The binder, an antibody Fv, covers a patch of Listeria glycerol-3-phosphate dehydrogenase made of helices and their adjoining loops, where aromatic and aliphatic side chains lie among polar and acidic ones. All structures and binding effects described here come from computer prediction, and none from experiment.

The target sequence, which may be one domain of the enzyme: MVQKNIDAFIEKKAKEGNNRFGWSLAEGRELAKRYGSNIDHVFTYAQEHKENGTSSLPNSLYAQLHYAIYQEAVIHPVDFLLRRTGYLLFDMPYLLEWKEEVIEDMNNLFQWDAQTKEQLIAELQTQIDDAREPADWH

The starting antibody: VH: QVQLVQSGAEVQKPGASVKVSCKASGYNLSDYLINWVRQATGQGLEWMGWMYLDKGYKGYAQKFQGRVTLTRNTSISTAYMELTSLRSEDTAVYYCATINLRLGEGSFRFHYWGQGTLVTVSS VL: DIQLTQSPSSLSASVGDSVTITCRASQGIINNLAWYQQRPGKVPEVLIYAASNLQSGVPSRFSGSGSGTDFTLTISSLQPEDVATYYCQKLLPPPLTFGQGTRLEIK

The predicted pose of the binder on its target:
């Protein structure tokens, strides 16, 4: 009963994301699982991007980033890309494709000073390098 | 219990600088974002900038870029706001205040405020 | 940048009255809005956060409502100690903009 209702919720929200924003059904299912009922707030940011956005981020990535910043107080890229979304661990190619635009969108919102921006870029690169290297070797 | 204690009142001449301190106690540096707000006598509240003390991330309101510098000393849990090239319109009470980054809805308000520091700029 | 416009700028009311203060954001902010009370000579104190949540220790005669661009602070059964200036504020991301304030006086 509970699992059947969860699966139905996931499919309903995946179809909504596909119909309204062109998200793939697979991505929509992933986001429905990640955000649960809060996905309706994510849809709000997706709609804002569609109507008024100047960011070149993919719609679903923009929506997640703005949800994280506005609703979860995310203040730096590693928090978003690793802890909130997991892209650093589970989709490194996607992270590498979009990391510069994520940083630029966040910088436009937070107006980091130059030292802060350089520091945040370096911290993200360290996490990328650590995820690519073997942990321990003999 | 978070507590913010600010440095005492200051009198400065036009063209000088002022540095206000905000000592935070009762909190983990990674949990909070320190913000600076000022209020001229009989006027509203004006946000100046933010700093994350744990890592030193910071940003400034555009009106204050070039004149405000935020710094910190993490060993004594103290944030500093320095405002340069002072003018008479910079006469105000300056506050530090926090956002909690870790507790659920903690980011939806400045819950803890310092007592305020009066800075008077007069010839 | 998002602007917050409060209305009215000032008002005068009697003890026991119900008063309403509004805050309009120039762009949608969902529920990312707080209300503060600043009594004369005091630091600001939060009343309402996330548009409608009452801060612990704040009397239940204060309430907040709204979402998107239009927000309201209501004080039911006004008390003498409610003489203050009231501010709305948008939180993260920057700018963490305040409204211009509403001064409340008791007749």
């Amino acid at each position: 009963m509970v699992q059947k209702n969860i699966d139905a919720f996931i499919e309903k929200k995946a179809k909504e994301g596909n119909n309204r924003f062109g998200w793939s059904l697979a991505e929509g299912r992933e986001l429905a699982k990640r955000y649960g009922s809060n996905i309706d707030h994510v849809f709000t940011y997706a709609q804002e991007h569609k109507e008024n956005g100047t960011s070149s981020l993919p719609n679903s990535l923009y929506a997640q980033l703005h949800y994280a910043i506005y609703q979860e107080a995310v203040i730096h890229p590693v928090d978003f890309l690793l802890r909130r979304t997991g892209y650093l661990l589970f989709d490194m190619p996607y992270l590498l494709e979009w990391k510069e635009e994520v940083i630029e969108d966040m910088n436009n919102l937070f107006q980091w000073d130059a030292q802060t921006k350089e520091q945040l870029i370096a911290e993200l690169q360290t996490q990328i390098d650590d995820a690519r290297e073997p942990a321990d070797w003999h | 219990q978070v507590q913010l204690v600010q440095s005492g009142a200051e009198v400065q001449k036009p063209g000088a600088s002022v540095k206000v301190s905000c000592k935070a106690s009762g909190y983990n540096l990674s949990d909070y974002l320190i913000n600076w707000v000022r209020q001229a006598t009989g006027q509203g509240l004006e946000w100046m900038g933010w700093m994350y003390l744990d890592k030193g991330y910071k940003g400034y309101a555009q009106k204050f870029q070039g004149r405000v510098t935020l710094t910190r000393n993490t060993s004594i849990s103290t944030a500093y706001m320095e405002l340069t090239s002072l003018r008479s319109e910079d006469t105000a009470v300056y506050y530090c205040a926090t956002i909690n980054l870790r507790l659920g809805e903690g980011s939806f308000r400045f819950h803890y405020w310092g007592q305020g520091t009066l800075v008077t700029v007069s010839s | 940048d998002i602007q917050l416009t409060q209305s009215p700028s000032s008002l005068s009311a009697s003890v026991g009255d119900s008063v309403t203060i509004t805050c309009r954001a120039s762009q949608g902010i969902i529920n990312n809005l707080a209300w503060y009370q600043q009594r004369p000579g005091k630091v600001p104190e939060v009343l309402i956060y996330a548009a409608s949540n009452l801060q612990s220790g704040v009397p239940s005669r204060f309430s907040g409502s709204g979402s998107g661009t239009d927000f309201t602070l209501t004080i039911s059964s006004l008390q003498p100690e409610d003489v203050a200036t009231y501010y709305c504020q948008k939180l993260l991301p920057p700018p963490l903009t305040f409204g211009q304030g509403t001064r409340l006086e008791i007749k």

Numbering is sequential along each chain. Antibody residues are marked heavy or light, and all others belong to the target. Each candidate is made from and compared with the current lead, initially the starting antibody.

## Candidate 1

In CDR-H2, heavy W50 rests against F110 and W112, while heavy Y57 lies across H76, T116, Q119 and L120 and hydrogen-bonds to E123. What does heavy W50M/Y57V do?

Predicted binding is far weaker, and the antibody cannot be placed reliably. Methionine and valine probably cover too little of the surface the rings occupied, though their separate effects are unknown.

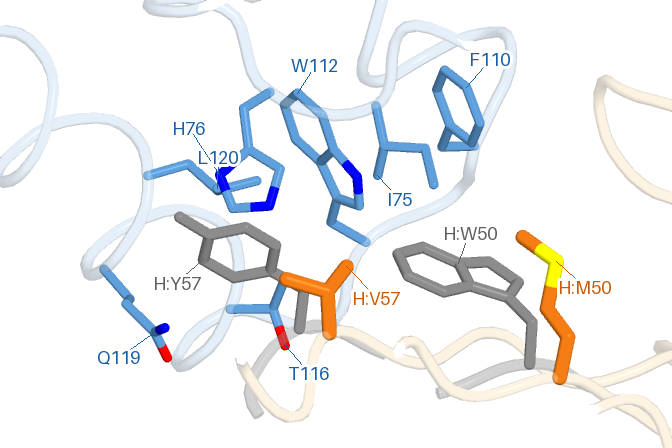
Heavy W50M/Y57V near target H76, F110 and W112, with old side chains gray, new ones orange and target residues blue. In every panel, a dashed line is a polar contact in that particular model; the text follows the consensus of the predictions, so the two can differ.

## Candidate 2

In CDR-L3, light P93 meets I69, Y70 and L109, and light P94 meets F110. How does light P93E/P94F fare?

It comes out far behind in the prediction. Light F94 reaches L109, F110 and Q111, but light E93 loses I69 despite a backbone hydrogen bond to Y70. A charge may sit poorly among these nonpolar neighbours.

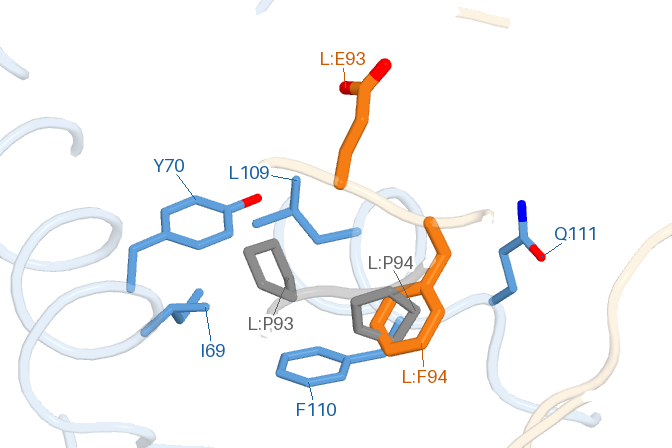
Light P93E/P94F beside target I69, Y70, L109 and F110.

## Candidate 3

The backbone of heavy K55 hydrogen-bonds to Q119, light I30 in CDR-L1 touches T44 and Y45, and light P93 sits by Y70. What follows from heavy K55N with light I30V/P93G?

The modelled interaction gets much weaker, with no trustworthy arrangement of the complex. Flexible glycine may loosen a loop that proline held in shape, although the other swaps could contribute.

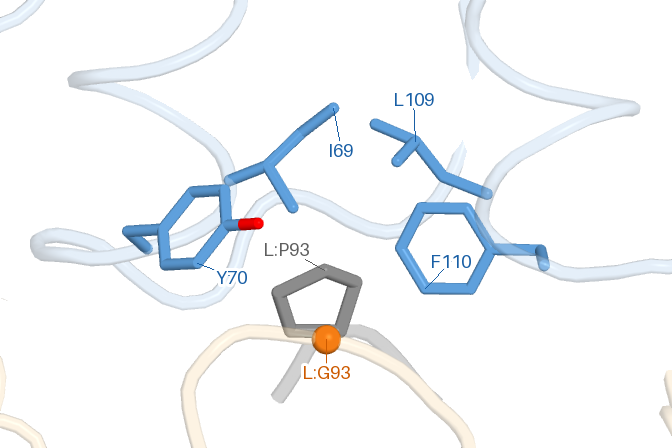
Light P93G, overlaid on the earlier pose, near target I69, Y70 and L109.

## Candidate 4

Heavy L33 in CDR-H1 only grazes I75, and light I30 leans on T44 and Y45. What about heavy L33F with light I30T?

Predicted binding is weaker. Heavy F33 reaches I75 and W112 and light T30 moves to E48, but the antibody settles differently, losing the salt bridge from heavy K58 to D113. That rearrangement may cost more than the new ring supplies.

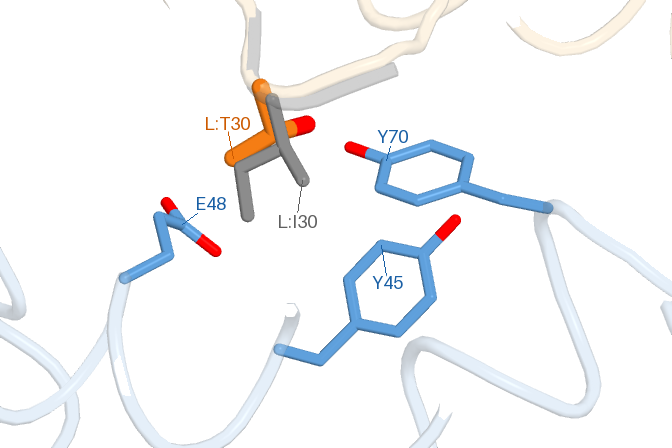
Light I30T near target Y45, E48 and Y70, with the old binder overlaid on the new pose.

## Candidate 5

Heavy K55 and heavy Y57 both meet the helix carrying Q119. How does heavy K55E/Y57S change things?

The candidate falls behind in the prediction. Both new residues hydrogen-bond to H76, but serine gives up the tyrosine's broad coverage, and heavy E55 lies near the similarly charged E123. Either could explain the loss.

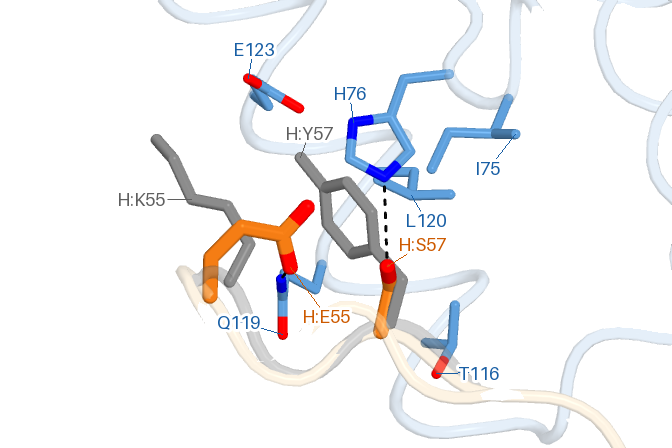
Heavy K55E/Y57S beside target H76, Q119 and E123.

## Candidate 6

Heavy Y57 hydrogen-bonds to E123, light N32 in CDR-L1 brushes Y70, and light P93 nestles against I69, Y70 and L109. What is the effect of heavy Y57F with light N32L/P93T?

Predicted binding is far weaker, and the antibody's position becomes uncertain. Losing the tyrosine hydroxyl or the rigid proline is a plausible cause, but neither is tested alone.

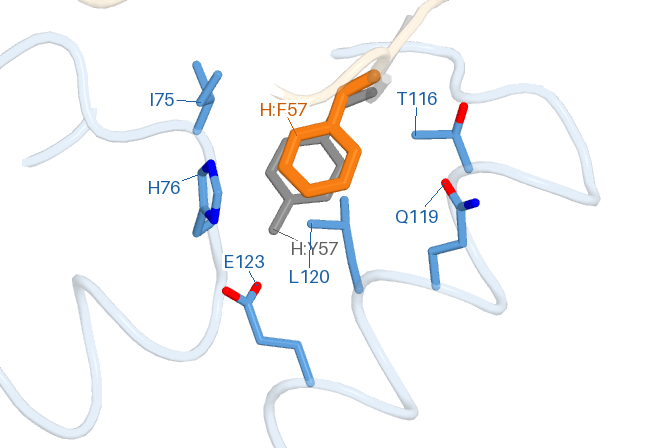
Heavy Y57F near target H76, L120 and E123.

## Candidate 7

Heavy S107 in CDR-H3 and light L92 in CDR-L3 each touch A73. Where does heavy S107F with light L92R land?

It comes out ahead in the prediction and becomes the current lead. Heavy F107 contacts Y70, A73, I75 and F110, and its backbone hydrogen-bonds to that of Y70. Light R92 lies against Y45 and Y70, forms a salt bridge with E48 and hydrogen-bonds to H66. The ring seems to fill nonpolar space that serine left open, though either swap may be responsible.

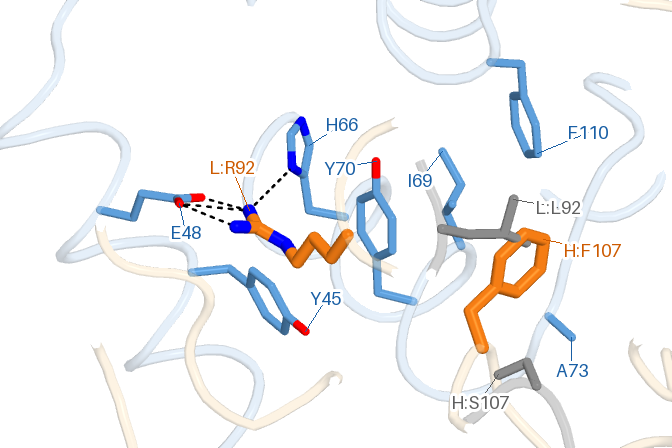
Heavy S107F and light L92R near target E48, Y70 and F110, with the old binder overlaid on the new pose.

## Candidate 8

Heavy K58 in CDR-H2 forms a salt bridge with D113 and hydrogen-bonds to Q115, while light N32 now bonds to the Y70 backbone. What does heavy K58E with light N32G bring?

The modelled interaction gets weaker. Heavy E58 keeps its backbone bonds but sets a negative charge beside D113, and light G32 loses contact. Repulsion and the missing side-chain bonds probably both matter.

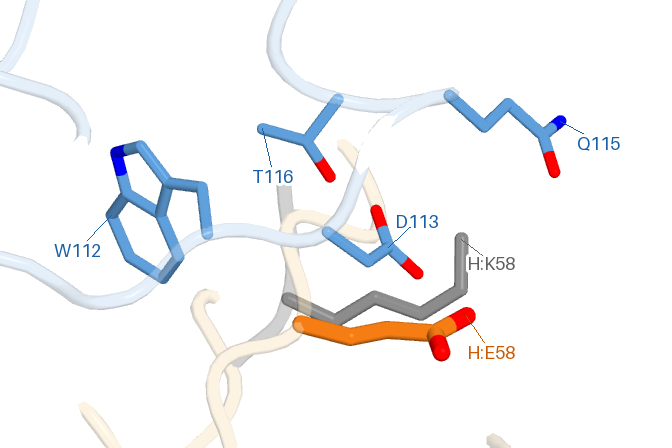
Heavy K58E beside target D113, Q115 and T116.

## Candidate 9

In CDR-H3, heavy L101 touches A73 and I75, heavy L103 skims R84, and heavy F107 sits among Y70, A73, I75 and F110. How does heavy L101M/L103N/F107Y compare?

Predicted binding is weaker. Heavy M101 keeps the leucine's contacts and heavy N103 makes no lasting ones, while heavy Y107 only brushes Y70 and Q71. Its hydroxyl may be hard to accommodate in the nonpolar site.

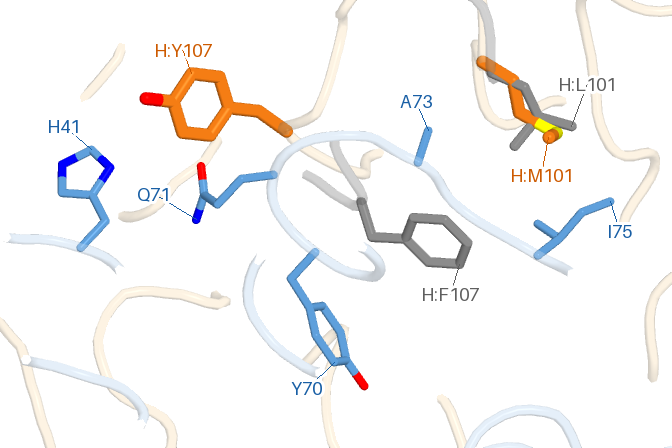
Heavy L101M/F107Y near target Y70, A73 and I75, with the old binder overlaid on the new pose.

## Candidate 10

Heavy L103 lies marginally against R84, light I30 touches T44 and Y45, and light P94 now touches L109. What happens with heavy L103P and light I30H/P94F?

The modelled interaction gets stronger, making this the current lead. Heavy P103 stays clear of the target, and light H30 adds a hydrogen bond to H41. Light F94 spreads over L109, F110 and Q111 and bonds backbone to backbone with L109, a plausible source of the gain. Candidate 2 also carried light P94F, which suggests that light P93E was the trouble there, although the backgrounds differ.

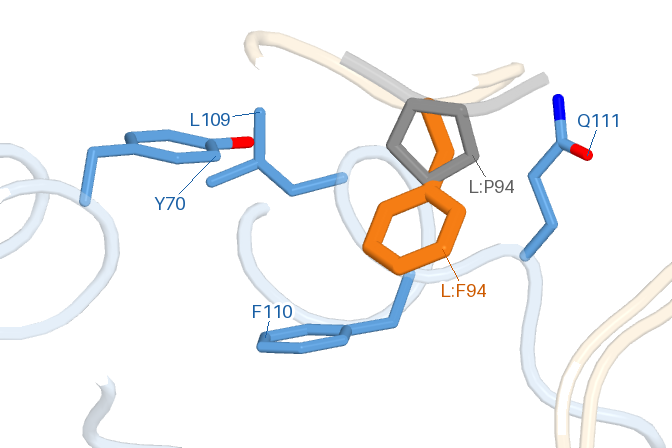
Light P94F beside target L109, F110 and Q111.

## Candidate 11

Heavy F107 occupies the site beside Y70, light N31 in CDR-L1 hydrogen-bonds to Q71, and light F94 covers L109 to Q111. What comes of heavy F107A with light N31Y/F94I?

This candidate finishes far behind in the prediction. Heavy A107 hardly reaches the target, light Y31 turns to T44, and light I94 loses L109 and its backbone bond. Removing both phenylalanines probably leaves nonpolar surface poorly covered.

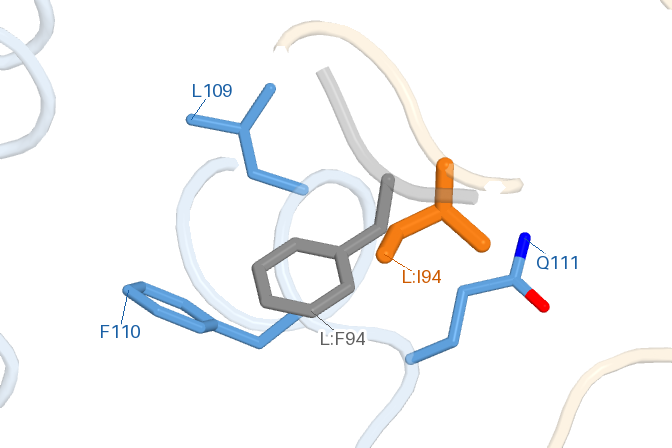
Light F94I beside target L109, F110 and Q111.

## Candidate 12

Heavy L101 rests on I75, and light N31 bonds to Q71. Does heavy L101V with light N31D make a difference?

Predicted binding is about the same, so the current lead stays. Heavy V101 touches A73 instead, and light D31 only grazes Q71. Neither original contact appears essential, unless the two effects cancel.

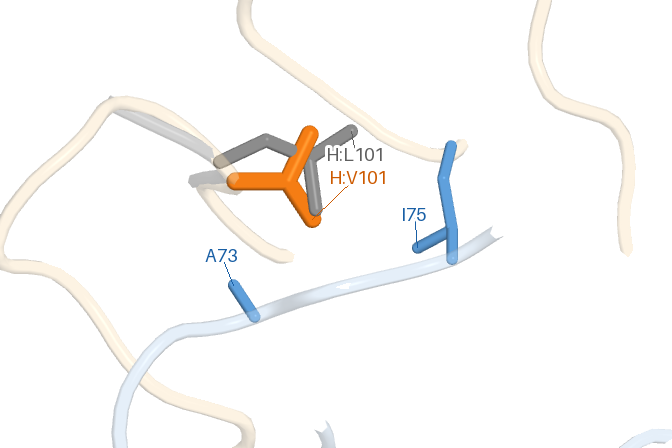
Heavy L101V near target A73 and I75.

## Candidate 13

Heavy Y57 now hydrogen-bonds to both H76 and E123, heavy G59 in CDR-H2 skims the stretch from F110 to D113, and heavy L101 touches I75. How does heavy Y57L/G59L/L101I perform?

The modelled interaction gets far weaker, and no dependable placement emerges. Leucine cannot make the tyrosine's side-chain hydrogen bonds, and bulk at heavy 59 may crowd the target.

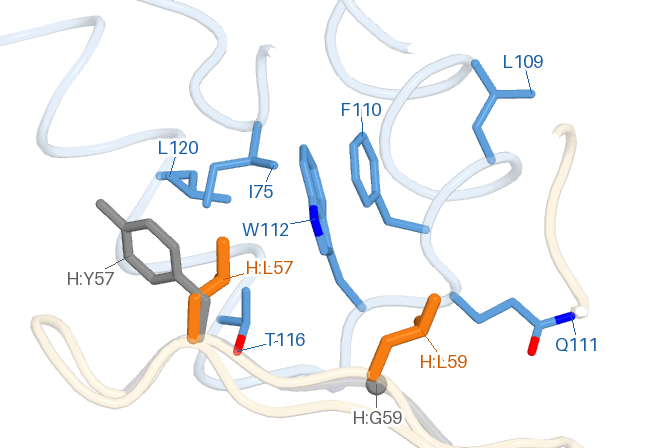
Heavy Y57L/G59L, overlaid on the earlier pose, near target F110, W112 and L120.

## Candidate 14

Heavy E105 in CDR-H3 brushes Q71, E72 and A73, and light L91 in CDR-L3 brushes Y70. What does heavy E105F with light L91S yield?

Predicted binding is weaker. Neither new residue holds a contact, and heavy F107 loses its hold on Y70, including the backbone bond. These peripheral residues may help position the loops.

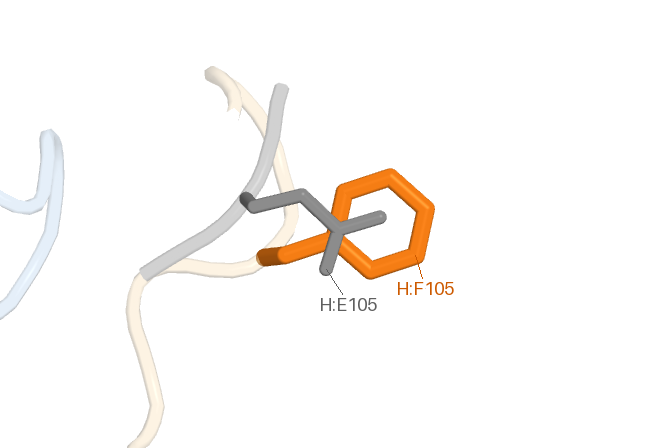
Heavy E105F, with no target residue close enough to draw.

## Candidate 15

Light R92 engages Y45, E48, H66 and Y70, whereas heavy S30 in CDR-H1 and light L96 in CDR-L3 have no persistent target contact. How does heavy S30T with light R92L/L96G turn out?

It moves ahead in the prediction and becomes the current lead. The restored light L92 lies against Y70 and F110, and heavy F108 gains Y70, while the other two new residues stay off the target. The salt bridge therefore looks dispensable. Better nonpolar packing or a reshaped CDR-L3 may help, but the contacts do not settle which.

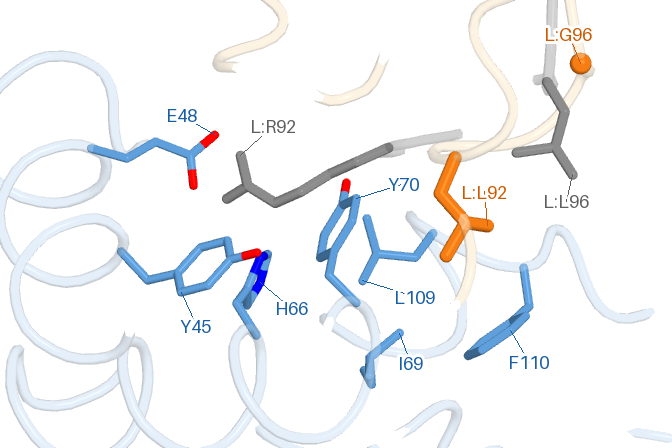
Light R92L/L96G near target E48, Y70 and F110.

## Candidate 16

Heavy K58 pairs with D113, heavy F108 in CDR-H3 touches Y70 and Q71, and light F94 meets L109, F110 and Q111. What results from heavy K58Y/F108L with light F94W?

Predicted binding is much weaker. Heavy Y58 hydrogen-bonds to D113 but lacks the salt bridge and backbone bonds. Heavy L108 moves to A73, light W94 loses F110, and heavy F107 loses Y70. The damage is probably shared among these sites.

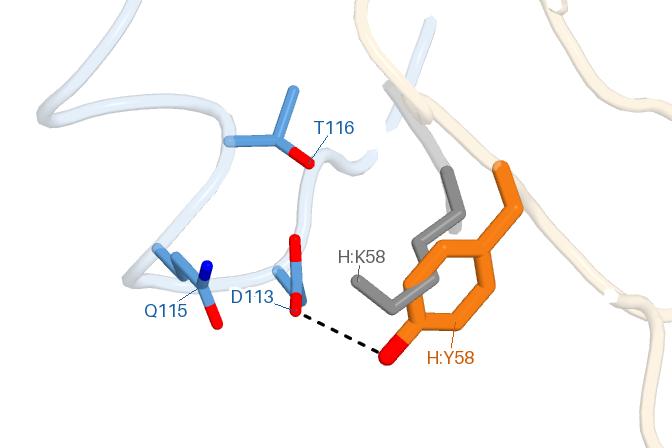
Heavy K58Y beside target D113, Q115 and T116.

## Candidate 17

Heavy K55 bonds to Q119 through its backbone, heavy Y57 bridges H76 and E123, and heavy G59 skims Q111 and D113. What does heavy K55H/Y57F/G59P do?

It comes out far behind in the prediction. The antibody repositions, with heavy F57 moving to F110 and W112, heavy H55 making only faint contact and heavy P59 none that lasts. Heavy W50 loses W112, and heavy K58 its backbone bond to D113. Proline may distort a strand already deprived of the tyrosine hydroxyl.

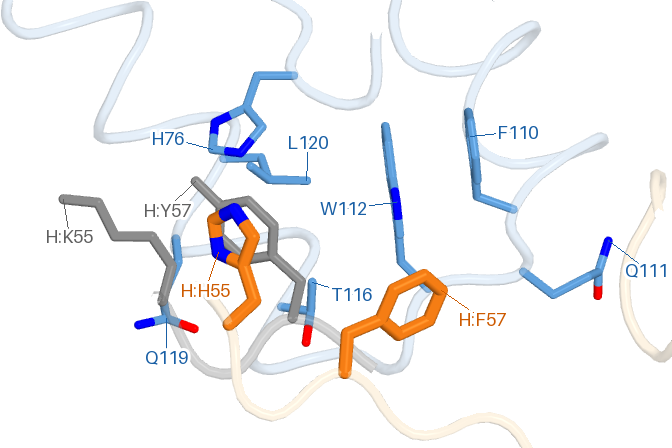
Heavy K55H/Y57F near target H76, F110, W112 and Q119.

## What the predictions favor

The best design is candidate 15, which carries heavy S30T/L103P/S107F and light I30H/P94F/L96G. Its predicted binding is far stronger than the starting antibody's, and its interface is modelled with confidence.

Its sequence: VH: QVQLVQSGAEVQKPGASVKVSCKASGYNLTDYLINWVRQATGQGLEWMGWMYLDKGYKGYAQKFQGRVTLTRNTSISTAYMELTSLRSEDTAVYYCATINLRPGEGFFRFHYWGQGTLVTVSS VL: DIQLTQSPSSLSASVGDSVTITCRASQGIHNNLAWYQQRPGKVPEVLIYAASNLQSGVPSRFSGSGSGTDFTLTISSLQPEDVATYYCQKLLPFPGTFGQGTRLEIK

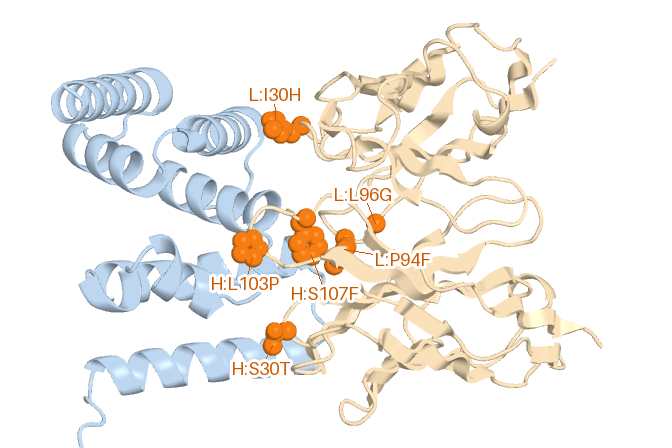
The whole final complex, with the target pale blue, the binder pale orange and side chains that differ from the start as orange spheres.

Because swaps always came in groups, preferences at single positions are inferences. The predictions favor nonpolar coverage around Y70, I75, F110 and W112, supplied by tryptophan at heavy 50, phenylalanine at heavy 107, heavy 108 and light 94, leucine at light 92 and proline at light 93. On the polar side, they favor tyrosine at heavy 57, with a ring for packing and a hydroxyl for H76 and E123, and lysine at heavy 58 to complement D113. Heavy 101 and light 31 appear more tolerant.

They argue against acidic residues near D113 or E123, replacing heavy Y57 or light P93, and giving up glycine at heavy 59. At heavy 107 and light 94, they favor keeping phenylalanine over either a smaller side chain or a larger aromatic one.